The surface covered by the binder runs along an exposed strand of the target and extends onto a cysteine-containing loop and a nearby helix. The target is a DUF7479 domain-containing protein from Thermodesulfobacteriota, possibly a single domain of it, and the binder is a 124-residue nanobody.

Target sequence: MQRFPELIEKYAGWRCERCNEVLVPGPVRLEYLNVTFDVELPVCPKCAQTLIPEELATGKMLEVERILEDK

Starting nanobody sequence: QVQLVESGGGLVQAGDSLTLSCAASGRTISDYYLGWFRQHPGKEREFVASIFIDGDITYYADSVKGRFTISRDDVKNMVYLQMNSLKPEDTAVYYCAARLSYIVLEYSDGKMYWGQGTQVTVSS

Predicted complex (target, then binder):
């Protein structure tokens, strides 16, 4: 599972908009172009709403596109 | 679409134990965040316990910590809530809930799915 300590710290203390609950690090599976990633992201412990920072999403998309392009 | 059916509720005395079960169908639960919620008469549904997809990460409401245990059996497609040292204030309708913890970056999804509920009544 890939961890992002700086992202977790950046969003420390953020709350779920629906539950008003502090987000906690939780395991999430992401997929882009049939490539999957097991990552730790901020997740609401009450409703599982997941915060996916735009910079992480964009970075994963580019990572996959580079792999496919280099092959 | 996952479907959830709770069972195991009933009338018990304070201090008793009870195990709730939630049978999932339509989808396997291996990619699902799972939880239990409860609703006291005239109140909003409140969180009880949750368990993440890896099964090692669990959260509990302060009012049930040390007394309740959530677990999952992905092979049997079941979710459980072991309730020990029950108190009259635990009387409620208990709901099983699921949310997909698998996200496809091209598009979003993620509705919370609910069971019909099972009544637990704890008499003093």

Residues are numbered sequentially along each chain, without an antibody numbering scheme. All structures and effects on binding come from computational prediction, and none is measured.

In the starting model, binder residues 101 to 105 in CDR3 lie along the target strand, hydrogen-bonding backbone to backbone with its Arg29 and Glu31. Binder Tyr33, Phe47, Ser50, Tyr59 and Arg99 gather around the target loop at Pro45 to Gln49, while Phe52 and Ile53 in CDR2 cover target Pro27. Each round makes substitutions in the best nanobody so far, called the parent.

Computed scoring of Ser108→Arg against the target places it above the parent. The CDR3 serine has no lasting contact, whereas arginine forms a salt bridge with Glu54 on the target helix. This charge pairing probably outweighs the loss of a hydrogen bond from binder Glu106 to the backbone of target Leu33. Arg108 is carried forward.

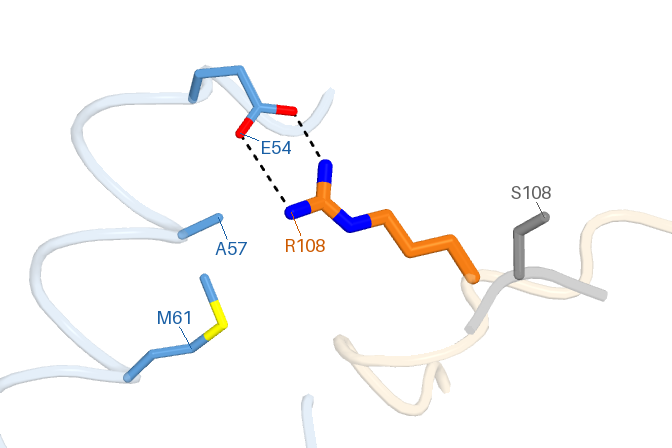
Ser108→Arg, with the old side chain in gray, the new one in orange and target Glu54, Ala57 and Met61 in blue. In every panel, a dashed line is a polar contact in that particular model; only those that persist from model to model count as bonds in the text.

Between the parent and the Tyr102→Ser variant, the better predicted binder is the parent. The CDR3 tyrosine lies against target Arg29, Glu31 and Thr36 and hydrogen-bonds to Glu31. Serine keeps a hydroxyl but only grazes Arg29 and Glu31, which suggests that this position needs the reach and breadth of the ring.

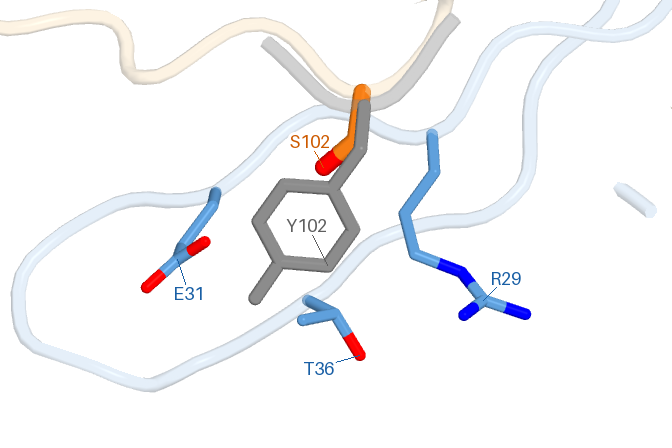
Tyr102→Ser beside target Arg29, Glu31 and Thr36.

With Ile53→Leu + Ile103→Leu + Arg108→Asn installed, the nanobody is predicted to be a far inferior binder. In the parent, these positions respectively touch target Pro27, sit among target Val28, Thr50 and Ile52, and pair with target Glu54. The variant cannot be placed reliably on the target, and this round alone cannot apportion the loss.

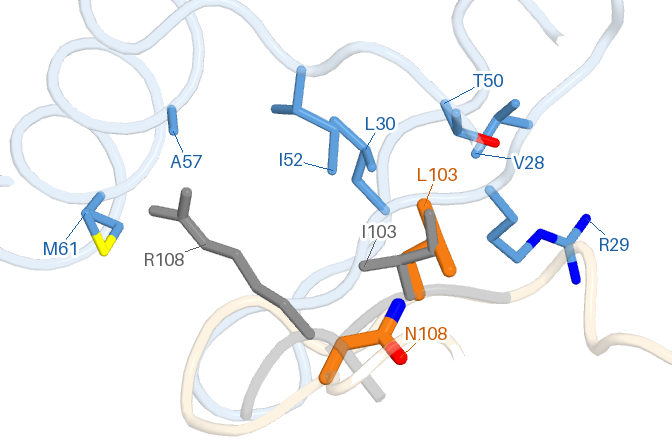
Ile103→Leu and Arg108→Asn, with target residues including Val28, Thr50, Ile52 and Ala57.

The prediction for Ser101→Val + Val104→Lys + Met112→Ile falls below that for the parent. All three lie in CDR3. Val101 keeps the backbone bond to target Arg29, but Lys104 hardly meets target Glu31 despite its complementary charge, and Ile112 largely withdraws from target Cys47. Hydrogen bonds from binder Tyr33 to target Pro45 and from binder Tyr102 to target Glu31 disappear, and binder Glu106 approaches the like-charged Glu31. No single substitution can be blamed.

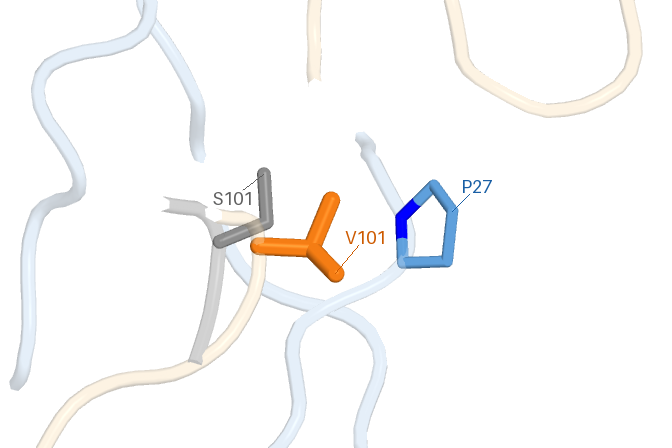
Ser101→Val near target Pro27.

Of the parent and the Ile103→Leu variant, the parent is expected to bind far better. Isoleucine anchors its backbone to target Arg29 and Glu31 while its side chain nestles against target Val28, Thr50 and Ile52. Leucine yields no trustworthy placement, so it could alone account for the third round. As the two are isomers, shape is the likely cause: isoleucine branches at the β-carbon, which also favors an extended backbone.

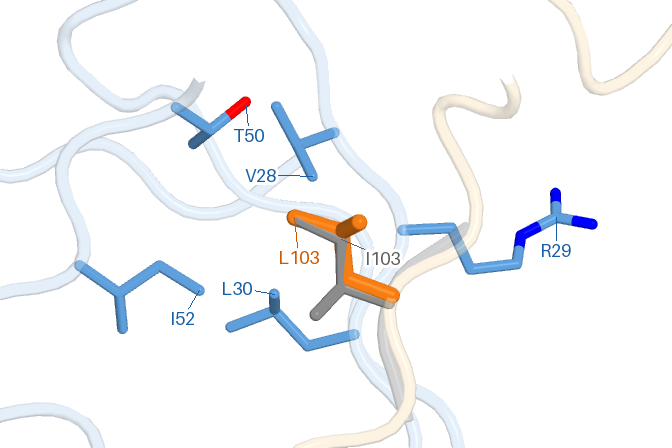
Ile103→Leu among target Val28, Arg29, Leu30, Thr50 and Ile52.

Carrying Glu106→Ile, the nanobody is modelled as an inferior binder. Both side chains rest against target Tyr32, so the contacts do not explain the decline. A polar residue may simply suit this part of CDR3 better.

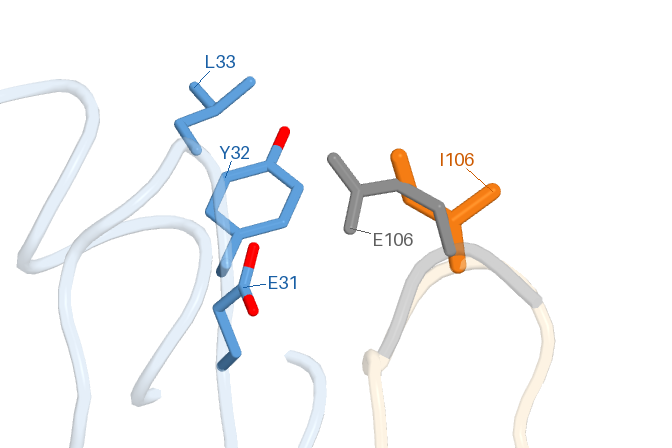
Glu106→Ile beside target Glu31, Tyr32 and Leu33.

Computation ranks Ile53→Met + Ile57→Ser + Val104→Arg above the parent. In CDR2, Met53 maintains the contact with target Pro27, and Ser57 gives up a marginal one. In CDR3, Arg104 turns a simple contact with target Glu31 into a salt bridge, while binder Tyr102 loses its hydrogen bond to that glutamate. Binder Phe52 also gains target Val24. The salt bridge is a plausible contributor, but its effect is not isolated. All three substitutions enter the parent.

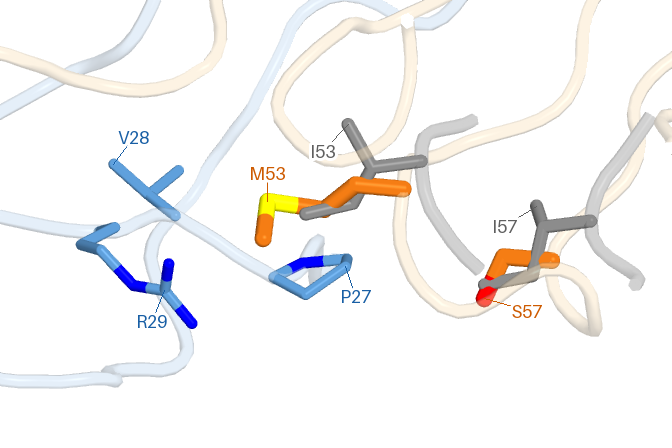
Ile53→Met and Ile57→Ser near target Pro27, Val28 and Arg29.

Between the parent and the Phe52→Tyr variant, predicted binding favors the parent by a wide margin. The CDR2 phenylalanine spreads over target Val24, Gly26, Pro27, Val43 and Pro45, whereas tyrosine retains only Pro27 and Val43. Binder Tyr33 and Met53 also lose their packing against target Pro45 and Pro27, respectively. This nonpolar patch apparently cannot accommodate the added hydroxyl without displacing the ring and its neighbors.

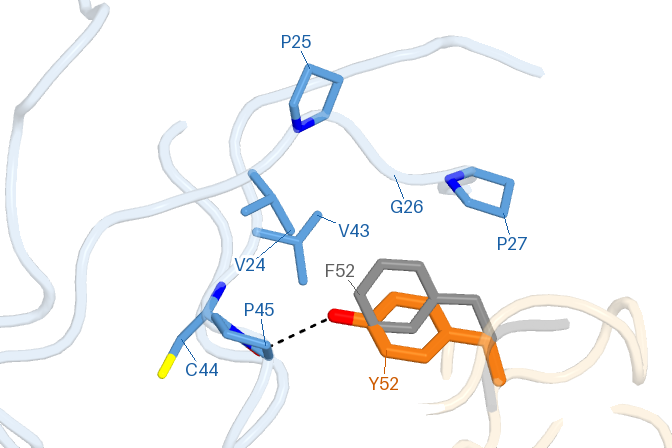
Phe52→Tyr against target Val24, Gly26, Pro27, Val43 and Pro45.

With Leu100→Pro installed, the nanobody is predicted to be a superior binder. Neither residue makes sustained contact with the target, and binder Tyr102 loses its contact with target Thr36, so the contacts offer no explanation. Proline restricts the backbone and may hold CDR3 in a shape suited to the target strand. Pro100 is retained.

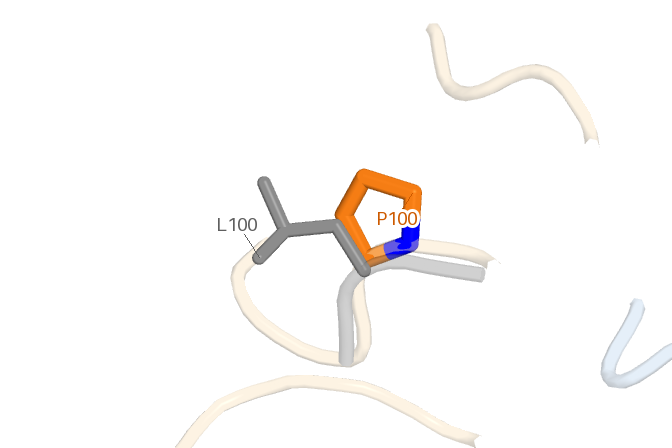
Leu100→Pro, with no target residue close enough to be drawn.

Computed scoring of Ser50→Thr places it about level with the parent. The CDR2 serine hydrogen-bonds to the backbone of target Pro45, while threonine leans against that residue instead. Binder Tyr33 shifts from Pro45 toward target Val43 and the backbone of Pro27, and binder Asp31 loses its salt bridge with target Arg29. Gains and losses appear to cancel, and the parent keeps Ser50.

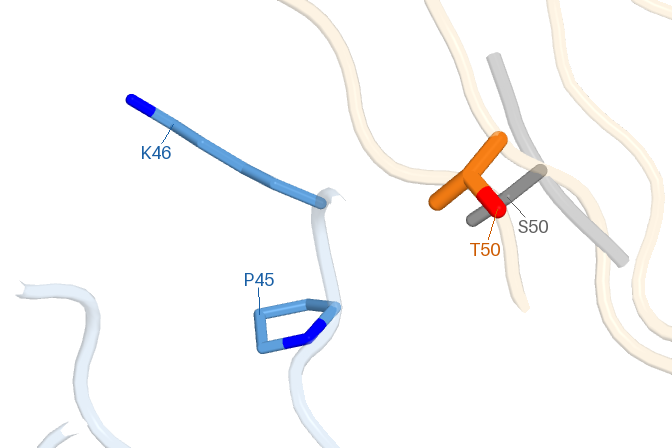
Ser50→Thr beside target Pro45 and Lys46.

Of the parent and the Ser101→Leu variant, the better predicted binder is the variant. The backbone bond to target Arg29 persists and binder Tyr102 regains target Thr36, although binder Phe52 slips off target Val24 and Gly26. Leucine adds no clear contact of its own, so the reason for the gain is uncertain. Leu101 joins the parent.

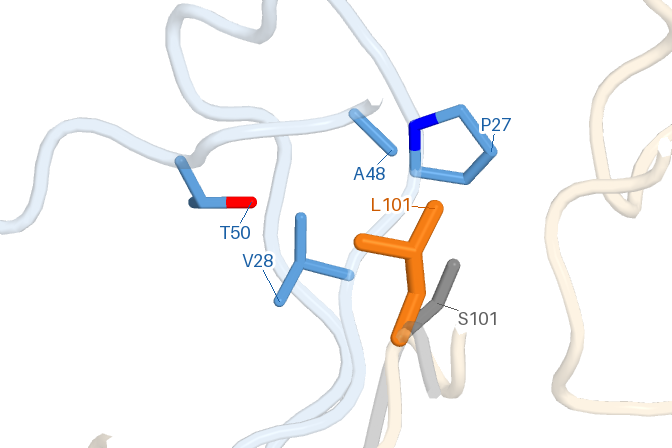
Ser101→Leu near target Pro27, Val28, Ala48 and Thr50.

Once Asp31→Met + Arg99→Leu + Arg104→Thr is introduced, the expected result is a much weaker binder. Met31 in CDR1 and Thr104 still touch target Arg29 and Glu31, respectively, but neither can form a salt bridge. Leu99 stays against target Ala48 and forfeits the hydrogen bond to the backbone of target Cys47. Removing these polar interactions together probably causes the decline, though their individual shares are unknown.

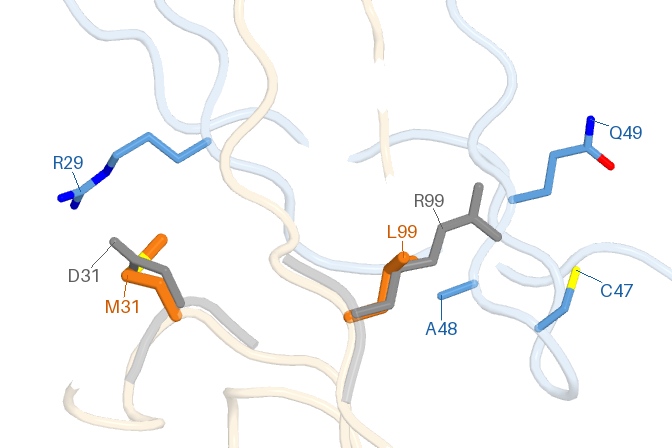
Arg99→Leu and Asp31→Met, with target Arg29, Cys47, Ala48 and Gln49.

The prediction for Tyr33→Glu lies far below that for the parent. This CDR1 tyrosine hydrogen-bonds to the backbone of target Pro45 and Lys46 and covers target Cys47 and Ala48. With glutamate, no dependable complex emerges. A carboxylate lacks the ring's surface and cannot normally donate a hydrogen bond to backbone carbonyls, either of which could explain the result.

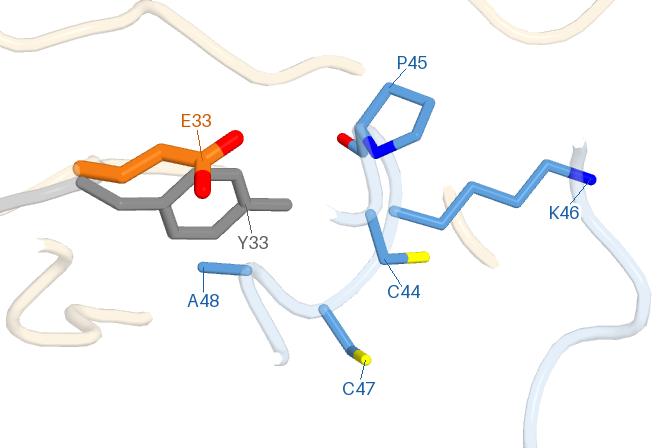
Tyr33→Glu, with the variant laid onto the parent's pose beside target Cys44 to Ala48.

Between the parent and the Met53→Ile + Arg104→Val + Tyr107→Gly variant, the parent is modelled as much the stronger binder. Ile53 still meets target Pro27, and position 107 has no regular target contact before or after. Val104 gives up the salt bridge with target Glu31, although binder Tyr102 recovers its hydrogen bond there, and binder Arg108 loses target Glu54. The first two substitutions restore starting residues, while glycine may loosen CDR3 and so disturb Arg108, but these effects cannot be separated.

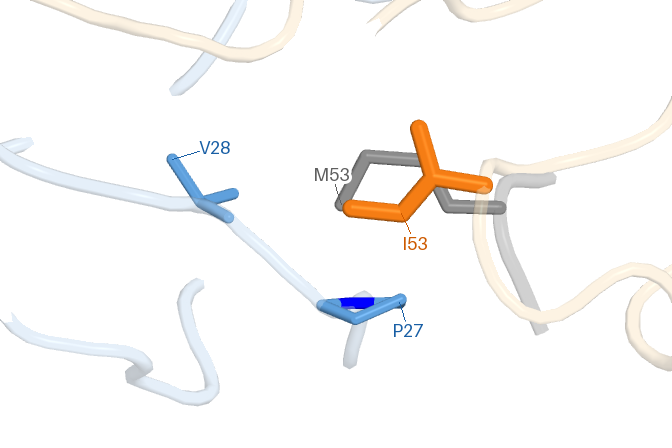
Met53→Ile beside target Pro27 and Val28.

With Tyr33→Asn + Phe52→Val + Leu101→Tyr installed, the nanobody is predicted to be a far poorer binder. Asn33 keeps only target Ala48, and Val52 just brushes target Pro45 and Ala48. Tyr101 contacts and hydrogen-bonds to target Arg29, but the backbone pairing at this position is gone, as is the salt bridge from binder Asp31. Binder Tyr102 also leaves target Glu31 and Thr36. The loss of the aromatic rings at 33 and 52 is a likely cause, though Tyr101 may contribute.

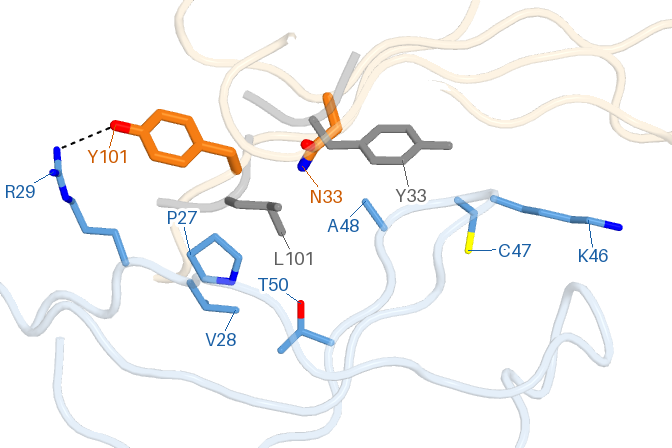
Tyr33→Asn and Leu101→Tyr, with target residues including Pro27, Arg29, Cys47 and Ala48.

Computation places Ile103→Leu, now made in the current parent, below that parent. This time the complex holds, with backbone bonds to target Arg29 and Glu31 and side-chain contacts with target Val28 and Thr50, but target Ile52 is no longer reached. The substitutions accumulated since the fifth round may cushion the poorer fit.

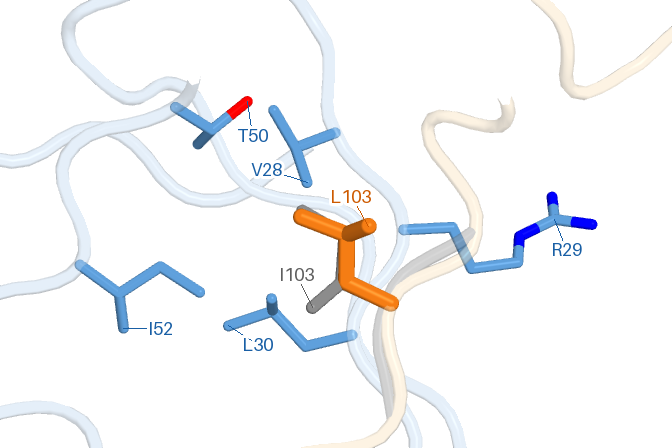
Ile103→Leu in the later parent, among target Val28, Arg29, Leu30, Thr50 and Ile52.

Of the parent and the Ile103→Thr variant, the parent is by far the better predicted binder. The isoleucine's contacts with target Val28, Thr50 and Ile52 give way to a complex too uncertain to interpret. Threonine is β-branched but smaller and polar, so branching alone seems insufficient. Together with leucine, it suggests that the site requires both the shape and the nonpolar bulk of isoleucine.

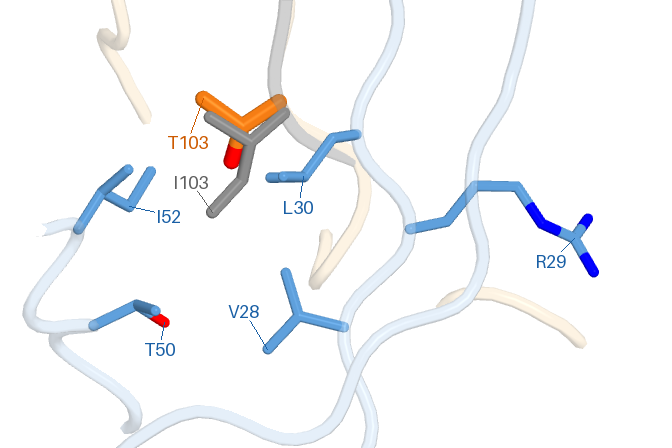
Ile103→Thr among target Val28, Arg29, Leu30, Thr50 and Ile52.

Bearing Ser50→Arg, the nanobody is expected to bind far less well. Arginine keeps a hydrogen bond to the backbone of target Pro45, adds one to that of Lys46, and presses against Pro45 and Ala48. However, binder Tyr33 loses its bonds to those same backbones and its contact with target Cys47, moving toward target Pro27 and Val43. Threonine causes a similar shift at no clear cost, so the penalty may reflect a fuller displacement of Tyr33, or arginine's bulk and charge beside target Lys46.

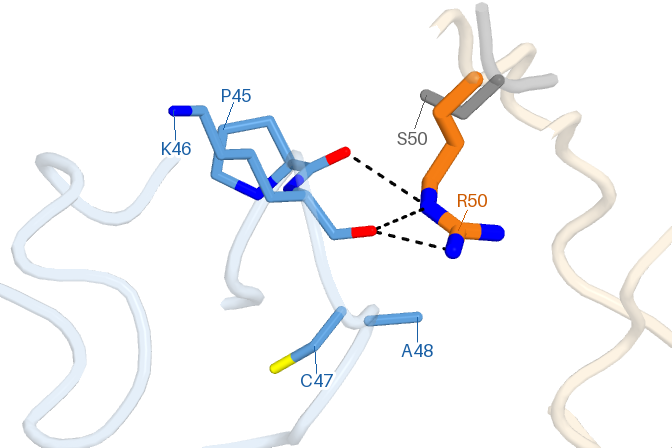
Ser50→Arg beside target Pro45, Lys46, Cys47 and Ala48.

The best design overall is the parent established in the eleventh round, carrying Ile53→Met + Ile57→Ser + Leu100→Pro + Ser101→Leu + Val104→Arg + Ser108→Arg. It is predicted to bind far better than the starting nanobody, and its interface is modelled with confidence.

Final nanobody sequence: QVQLVESGGGLVQAGDSLTLSCAASGRTISDYYLGWFRQHPGKEREFVASIFMDGDSTYYADSVKGRFTISRDDVKNMVYLQMNSLKPEDTAVYYCAARPLYIRLEYRDGKMYWGQGTQVTVSS

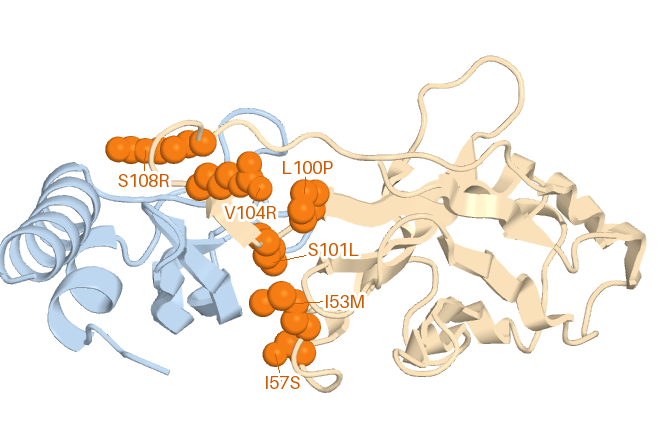
The final complex, with the target in pale blue, the binder in pale orange and the side chains that differ from the start as orange spheres.

Against this target, the predictions favor a CDR3 that pairs its backbone with target Arg29 and Glu31 and sets isoleucine at position 103 against target Val28, Thr50 and Ile52. They also favor aromatic residues in the binder: Tyr33 on the cysteine-containing loop, Phe52 on the nonpolar patch around target Pro27, and Tyr102 across the strand. Binder Leu105, never varied, adds hydrophobic contact with target Leu30, Tyr32, Ala57 and Met61.

Around this core, the preferred design matches charges, with binder Arg108 facing target Glu54, Arg104 facing Glu31 and Asp31 facing Arg29, while binder Arg99 hydrogen-bonds to the target loop. Of these, only Arg108 is tested in isolation. Position 50 is best kept small, as serine or threonine, and Pro100, Leu101 and Glu106 are preferred for reasons the contacts leave open. The predictions disfavor leucine or threonine at 103, smaller polar residues in place of Tyr33 or Tyr102, a hydroxyl on the ring at 52, arginine at 50, and the joint removal of the charged side chains at 31, 99 and 104.